A tyrosine on a β-strand of the target, a PqqD family protein from a Gammaproteobacteria bacterium, sits at the centre of this binding site, offering both its backbone and its ring to an 84-residue minibinder. All structures and binding effects described here are computed predictions, not measurements.

Target sequence: MTSITLDDKPLKNDACRMEELDDEILLYHPGNNKTLYINKSASIIWQLCTGEQTVADIISLIKDAYPAQPDDLEQDVIATLTELKDNDAVTMH

Starting binder: GVTEQEILDLIKEHGLKKPKELILKSDKKGNTELFIEFDDGTKITYEYKPKGRPPIRGILENANPKQRELFVAILKKLKEARKQ

That tyrosine is Tyr37. The binder's fourth strand, residues 57 to 61, pairs through its backbone with target Tyr37 and Thr35. Just before it, binder Pro55 and Ile56 reach the target helix bearing Thr80 and Glu83. The binder's second helix lies across the target's sheet and brings Lys79 and Arg82 to an acidic stretch, target Asp22, Asp23 and Glu24. Each mutant is made from the current lead, initially this design, and compared with it.

## Mutant 1: positions 55, 58 and 75

The predicted effect on binding of valine in place of Pro55, serine in place of Gly58 and valine in place of Leu75 is detrimental. Binder residue 55 loses its backbone hydrogen bond to target Asn39 and only grazes Thr80 and Glu83. Ser58 keeps the strand pairing, but the shorter Val75 misses target Leu21. Either loss could matter, and the starting design remains the current lead.

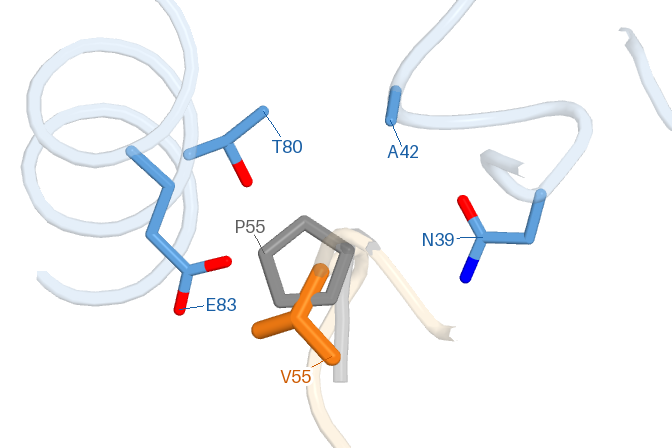
Valine (orange) in place of binder Pro55 (gray), with target Asn39, Ala42, Thr80 and Glu83 (blue). Dashes in these pictures mark polar contacts in a single prediction; the discussion ignores those that don't recur across predictions.

## Mutant 2: position 57

Introducing phenylalanine in place of Arg57 is predicted to raise binding. This strand position gives up a salt bridge to target Glu24, but the ring still rests against Glu24 and Tyr37 and also reaches Ile38 and Asn39. Binder Ile56 gains contact with target Leu84. Broader packing probably outweighs the lost charge pair, and this mutant becomes the current lead.

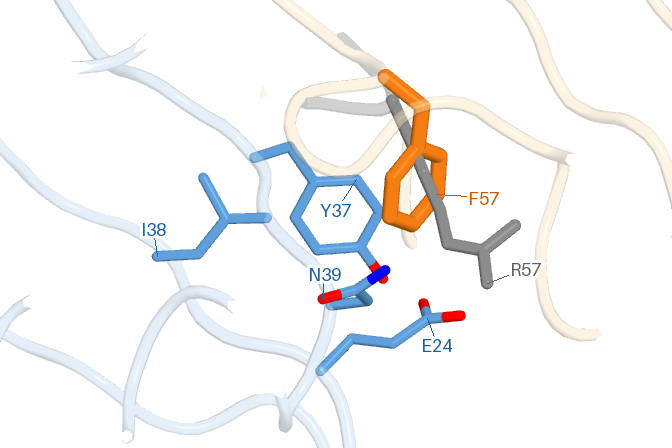
Phenylalanine in place of Arg57, with target Glu24, Tyr37, Ile38 and Asn39.

## Mutant 3: position 17

Carrying proline in place of Lys17, the modelled complex appears about as stable as the current lead's. Neither residue at this loop position keeps in touch with the target. A salt bridge appears between binder Arg68 and target Glu19 without evident benefit, and the change is not kept.

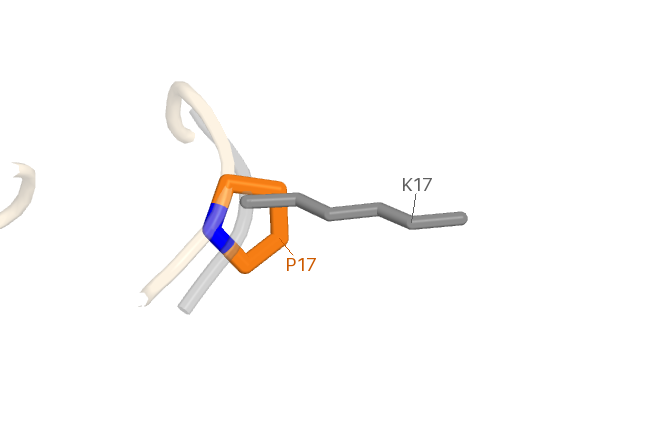
Proline in place of Lys17, with no target residue close enough to draw.

## Mutant 4: position 82

The computed effect of glutamate in place of Arg82 is strongly detrimental. The salt bridge from the binder's second helix to target Glu24 disappears, as does the contact between binder Phe57 and that glutamate. An acid here is probably also repelled by the target's acidic stretch. Arg82 stays.

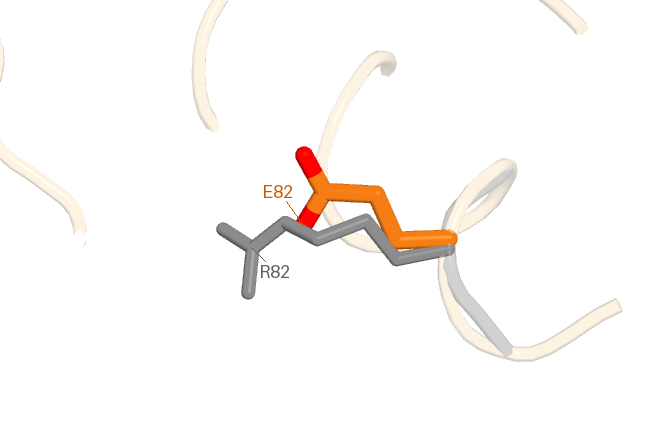
Glutamate in place of Arg82, with the old binder laid onto the new pose and no target residue near enough to draw.

## Mutant 5: positions 53, 57 and 79

Introducing proline in place of Arg53, arginine in place of Phe57 and leucine in place of Lys79 is expected to lower binding. Arg57 regains its salt bridge but leaves target Ile38 and Asn39, reversing mutant 2. Leu79 trades salt bridges with target Asp23 and Glu24 for contact with Leu21, while binder residue 53 stays peripheral. None of these is kept.

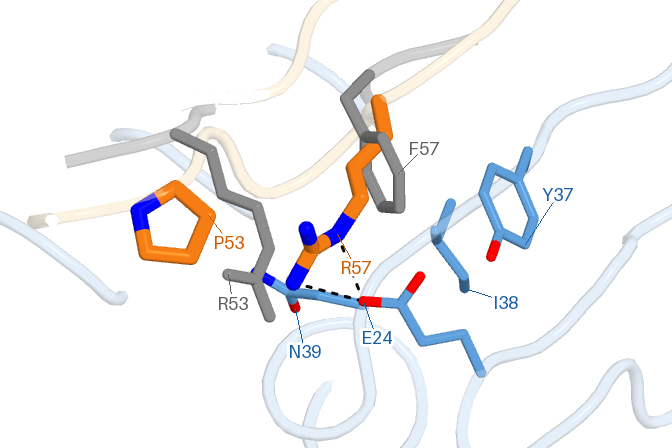
Arginine in place of Phe57 and proline in place of Arg53, with target Glu24, Tyr37, Ile38 and Asn39.

## Mutant 6: position 58

Carrying glutamate in place of Gly58, the predicted complex appears far less stable. The glycine pairs with the backbone of target Tyr37, whereas the mutant cannot be placed reliably. Serine preserved that pairing in mutant 1, so the trouble may be fitting a long, charged side chain so near the tyrosine.

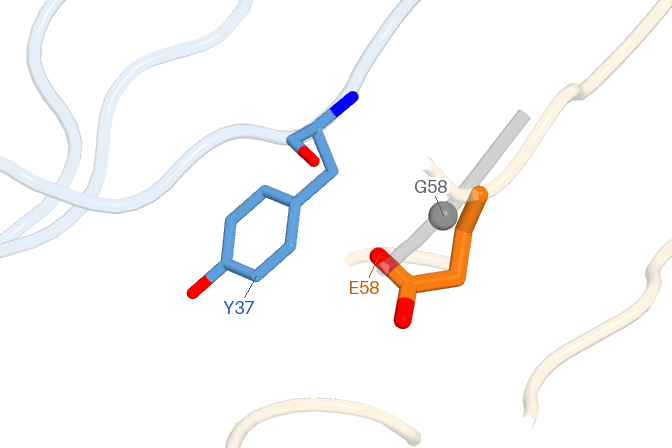
Glutamate in place of Gly58, with target Tyr37.

## Mutant 7: positions 60, 79 and 82

Together, phenylalanine in place of Leu60, methionine in place of Lys79 and histidine in place of Arg82 have a strongly detrimental predicted effect. No trustworthy arrangement emerges, so only the old contacts guide us. Leu60 lay against target Thr35, and the basic residues bridged to the acidic stretch, a role that suits neither methionine nor mostly neutral histidine.

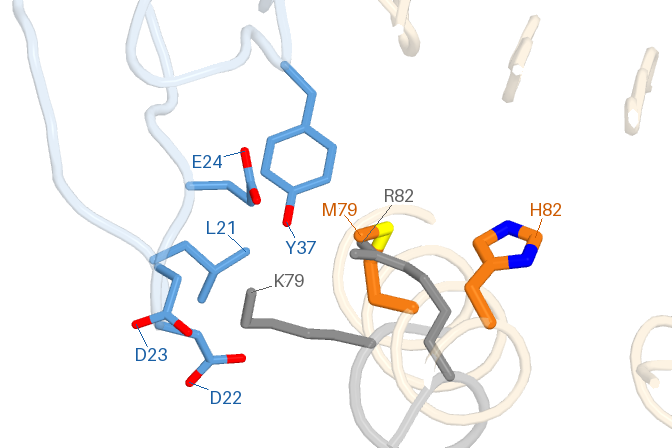
Methionine in place of Lys79 and histidine in place of Arg82, with target Leu21, Asp22, Asp23, Glu24 and Tyr37.

## Mutant 8: position 82

Introducing asparagine in place of Arg82 is predicted to lower binding sharply, leaving the binder's placement uncertain. Asparagine is neutral, so repulsion alone cannot account for both this mutant and mutant 4. The likelier common cause is loss of the long, positive side chain that reaches target Glu24.

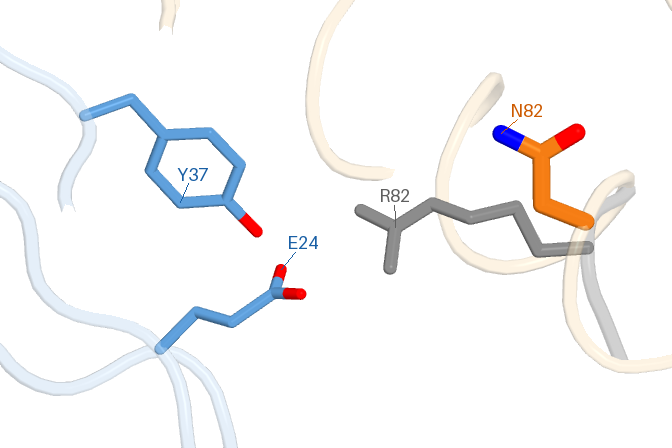
Asparagine in place of Arg82, laid onto the earlier design's pose, with target Glu24 and Tyr37.

## Mutant 9: position 1

Carrying serine in place of Gly1, the modelled complex appears more stable than the current lead's. The binder's first residue has no lasting contact with the target before or after, so the contacts do not explain the gain. The current lead now carries Ser1 and Phe57.

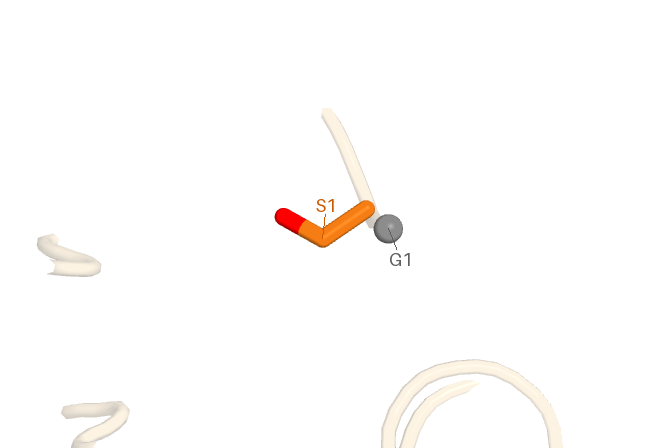
Serine in place of Gly1, with no target residue close enough to draw.

## Mutant 10: positions 55, 63 and 71

The predicted effect of tyrosine in place of Pro55, leucine in place of Ala63 and tyrosine in place of Phe71 is strongly detrimental. Pro55 nestled against target Thr80 and Glu83, Phe71 covered target Leu26 and Thr35, and Ala63 skimmed target Asn33. Every replacement is larger, suggesting crowding, but there is no dependable model of the complex to show where.

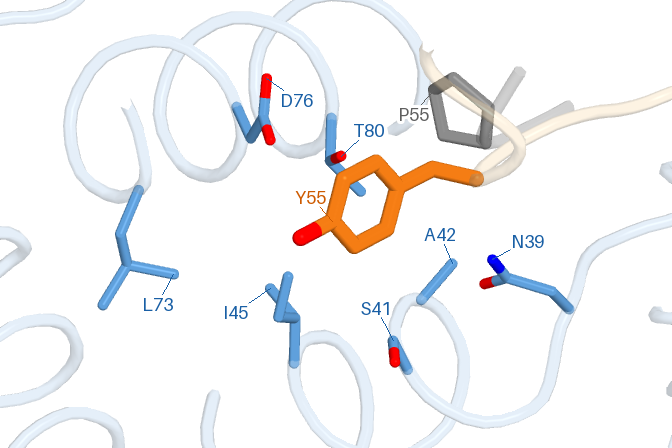
Tyrosine in place of Pro55, with target residues including Asn39, Ala42, Asp76 and Thr80.

## Mutant 11: position 61

Introducing asparagine in place of Glu61 is expected to leave binding roughly intact. Glutamate leaned on target Lys34, while asparagine only brushes it and Asn33. Binder Leu60 also eases off target Thr35. This end of the strand seems tolerant of a small polar residue, though the change is not kept.

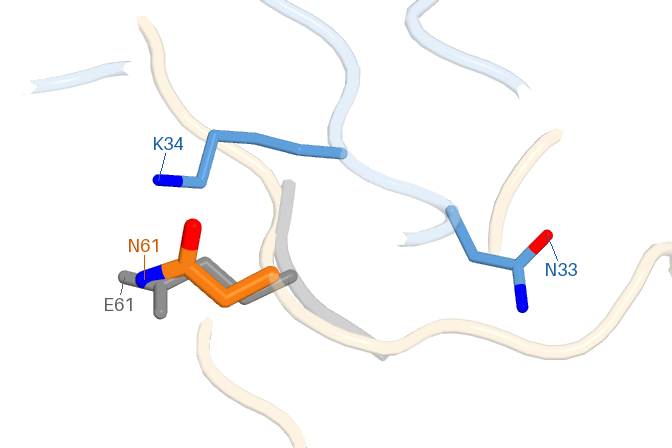
Asparagine in place of Glu61, with target Asn33 and Lys34.

## Mutant 12: positions 59, 61 and 71

Carrying tryptophan in place of Ile59, phenylalanine in place of Glu61 and valine in place of Phe71, the computed complex appears far less stable, and its geometry is uncertain. Large rings may not fit where the binder's strand met target Lys34 and Leu36. Valine may also leave a gap over target Leu26 and Thr35.

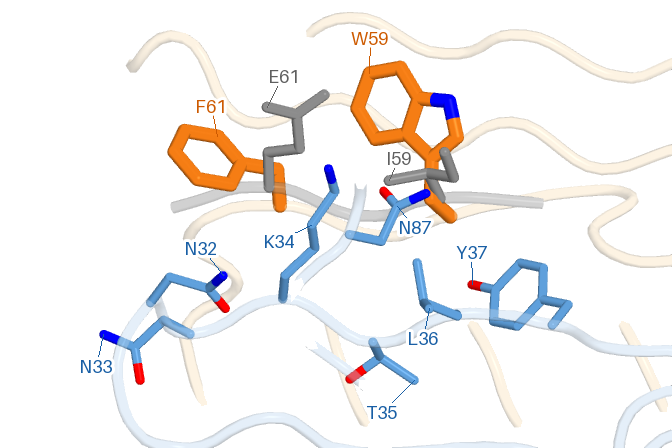
Tryptophan in place of Ile59 and phenylalanine in place of Glu61, with target Asn32 through Tyr37 and Asn87.

## Mutant 13: positions 60, 68 and 75

The computed effect of serine in place of Leu60, asparagine in place of Arg68 and valine in place of Leu75 is strongly detrimental. Leu60 met target Thr35, Arg68 reached target Glu19 and Tyr28, and Leu75 touched target Tyr37. Shortening them all plausibly thins the interface, although the new contacts cannot be read with confidence.

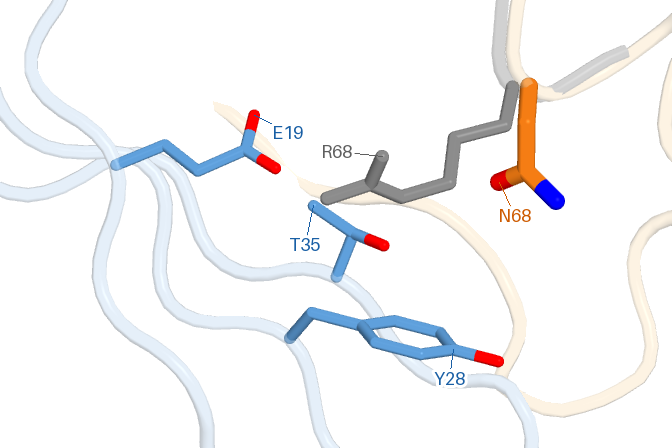
Asparagine in place of Arg68, laid onto the earlier design's pose, with target Glu19, Tyr28 and Thr35.

## Mutant 14: positions 49, 57 and 79

Introducing aspartate in place of Lys49, arginine in place of Phe57 and leucine in place of Lys79 is predicted to lower binding. Binder residue 49 has no steady target partner either way. As in mutant 5, packing against target Ile38 and Asn39 is lost at position 57, and salt bridges at 79. A new bridge from binder Arg53 to target Asp76 apparently does not compensate.

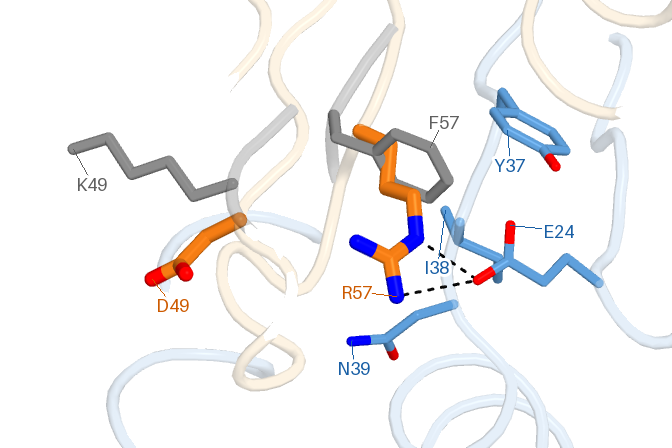
Arginine in place of Phe57 and aspartate in place of Lys49, with target Glu24, Tyr37, Ile38 and Asn39.

## Mutant 15: positions 68, 75 and 79

Carrying proline in place of Arg68, proline in place of Leu75 and leucine in place of Lys79, the modelled complex appears less stable. Pro68 lets go of target Glu19 and Tyr28, and Leu79 cannot bridge to the target's acids, though Pro75 still meets target Tyr37. Proline lacks a backbone NH, so it may also strain the binder's second helix.

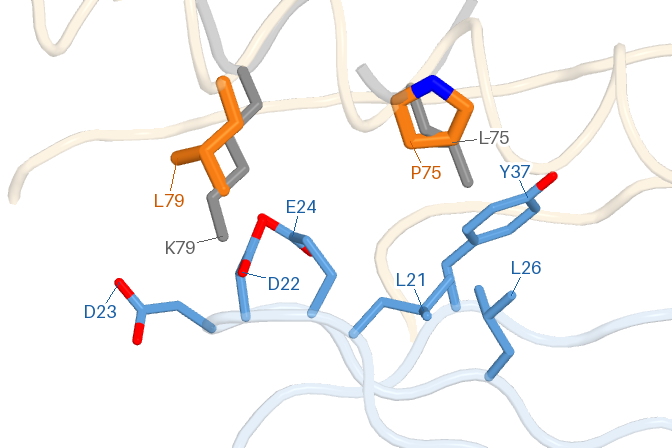
Leucine in place of Lys79 and proline in place of Leu75, with target Leu21 through Glu24, Leu26 and Tyr37.

## Mutant 16: position 57

The predicted effect of leucine in place of Phe57 is detrimental. Leucine keeps the backbone pairing and the contacts with target Glu24 and Tyr37, but misses Ile38 and Asn39, as arginine did. Binder Ile56 also loses target Leu36 and Leu84. The ring's broad, flat shape therefore seems to matter beyond its being hydrophobic.

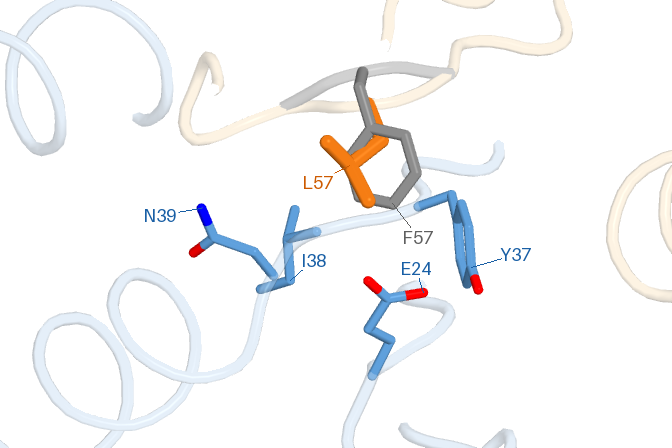
Leucine in place of Phe57, with target Glu24, Tyr37, Ile38 and Asn39.

## Mutant 17: position 60

Introducing histidine in place of Leu60 is expected to lower binding greatly. Leucine engaged target Thr35 through both backbone and side chain, whereas this mutant finds no convincing fit. A rigid, polar ring probably substitutes poorly for leucine's nonpolar branches where the strands pair.

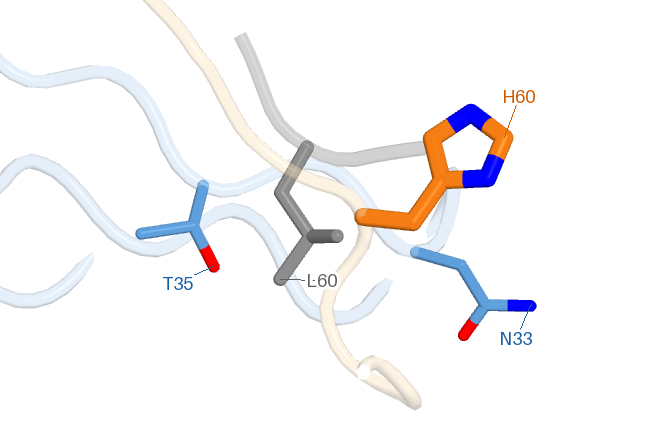
Histidine in place of Leu60, with target Asn33 and Thr35.

## Mutant 18: positions 53, 59 and 60

Carrying lysine in place of Arg53, tyrosine in place of Ile59 and serine in place of Leu60, the predicted complex appears less stable. The binder sits differently: residue 59 leaves target Lys34 and Leu36 for Lys12 and Gln47, while binder Lys53 and Ser60 make no sustained contact. Loss of the pairing with target Thr35 may underlie the decline.

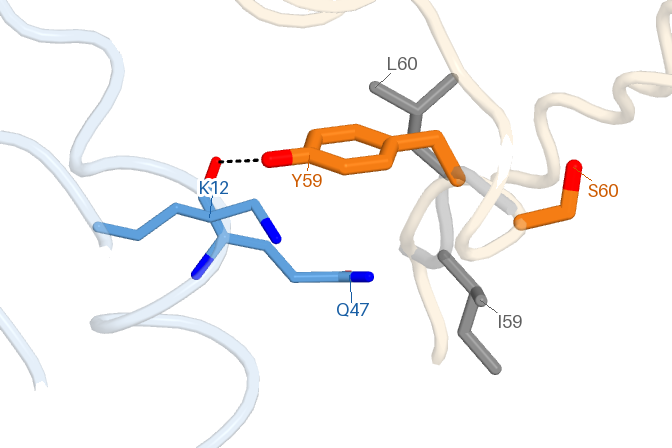
Tyrosine in place of Ile59 and serine in place of Leu60, with target Lys12 and Gln47 and the old binder laid onto the new pose.

## Mutant 19: positions 52, 53 and 63

The computed effect of asparagine in place of Gly52, proline in place of Arg53 and glycine in place of Ala63 is favorable. These loop positions at most graze the target, at Asn39 and Asn33, so contacts offer no explanation. Proline might stiffen the loop before the pairing strand, but no change is tested alone. All three are kept.

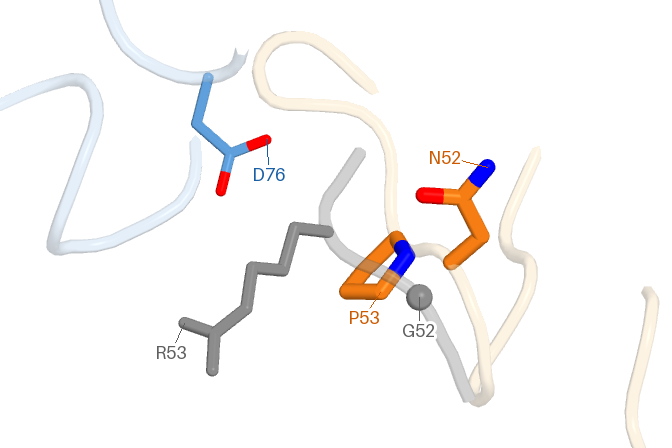
Proline in place of Arg53 and asparagine in place of Gly52, with target Asp76.

## The resulting design

Mutant 19 is the best design overall, and is predicted to bind far better than the start. It carries Ser1, Asn52, Pro53, Phe57 and Gly63.

Final binder: SVTEQEILDLIKEHGLKKPKELILKSDKKGNTELFIEFDDGTKITYEYKPKNPPPIFGILENGNPKQRELFVAILKKLKEARKQ

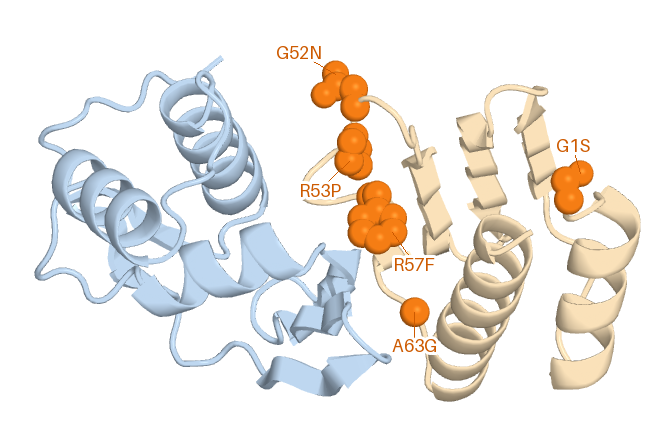
The whole final complex, with the target pale blue, the binder pale orange and the side chains that differ from the start as orange spheres.

## What this target wants

The predictions favor a binder strand paired with target Thr35 and Tyr37, flanked by backbone hydrogen bonds to Asn33 and Asn39. On the binder's strand they prefer phenylalanine at 57 to arginine or leucine, glycine at 58 to glutamate, and leucine at 60 to histidine. Position 61 accepts either glutamate or asparagine.

They also favor long, positive side chains facing target Asp22, Asp23 and Glu24. The evidence is direct for binder Arg82 and only suggestive for Lys79, which is never changed alone. The same caution applies to keeping binder Pro55, Ile59, Phe71 and Leu75 for nonpolar packing, and Arg68 for its reach to target Tyr28. Binder Ile56, untested, sits among the target's hydrophobic side chains.

The changes to avoid are those that remove the charge at binder position 82 or disturb the fit at 57, 58 and 60. Combinations that add bulky rings at 55 or 59, or put prolines in the second helix, are also disfavored. The binder's N-terminus and peripheral loops leave room for predicted gains, even where no contact accounts for them.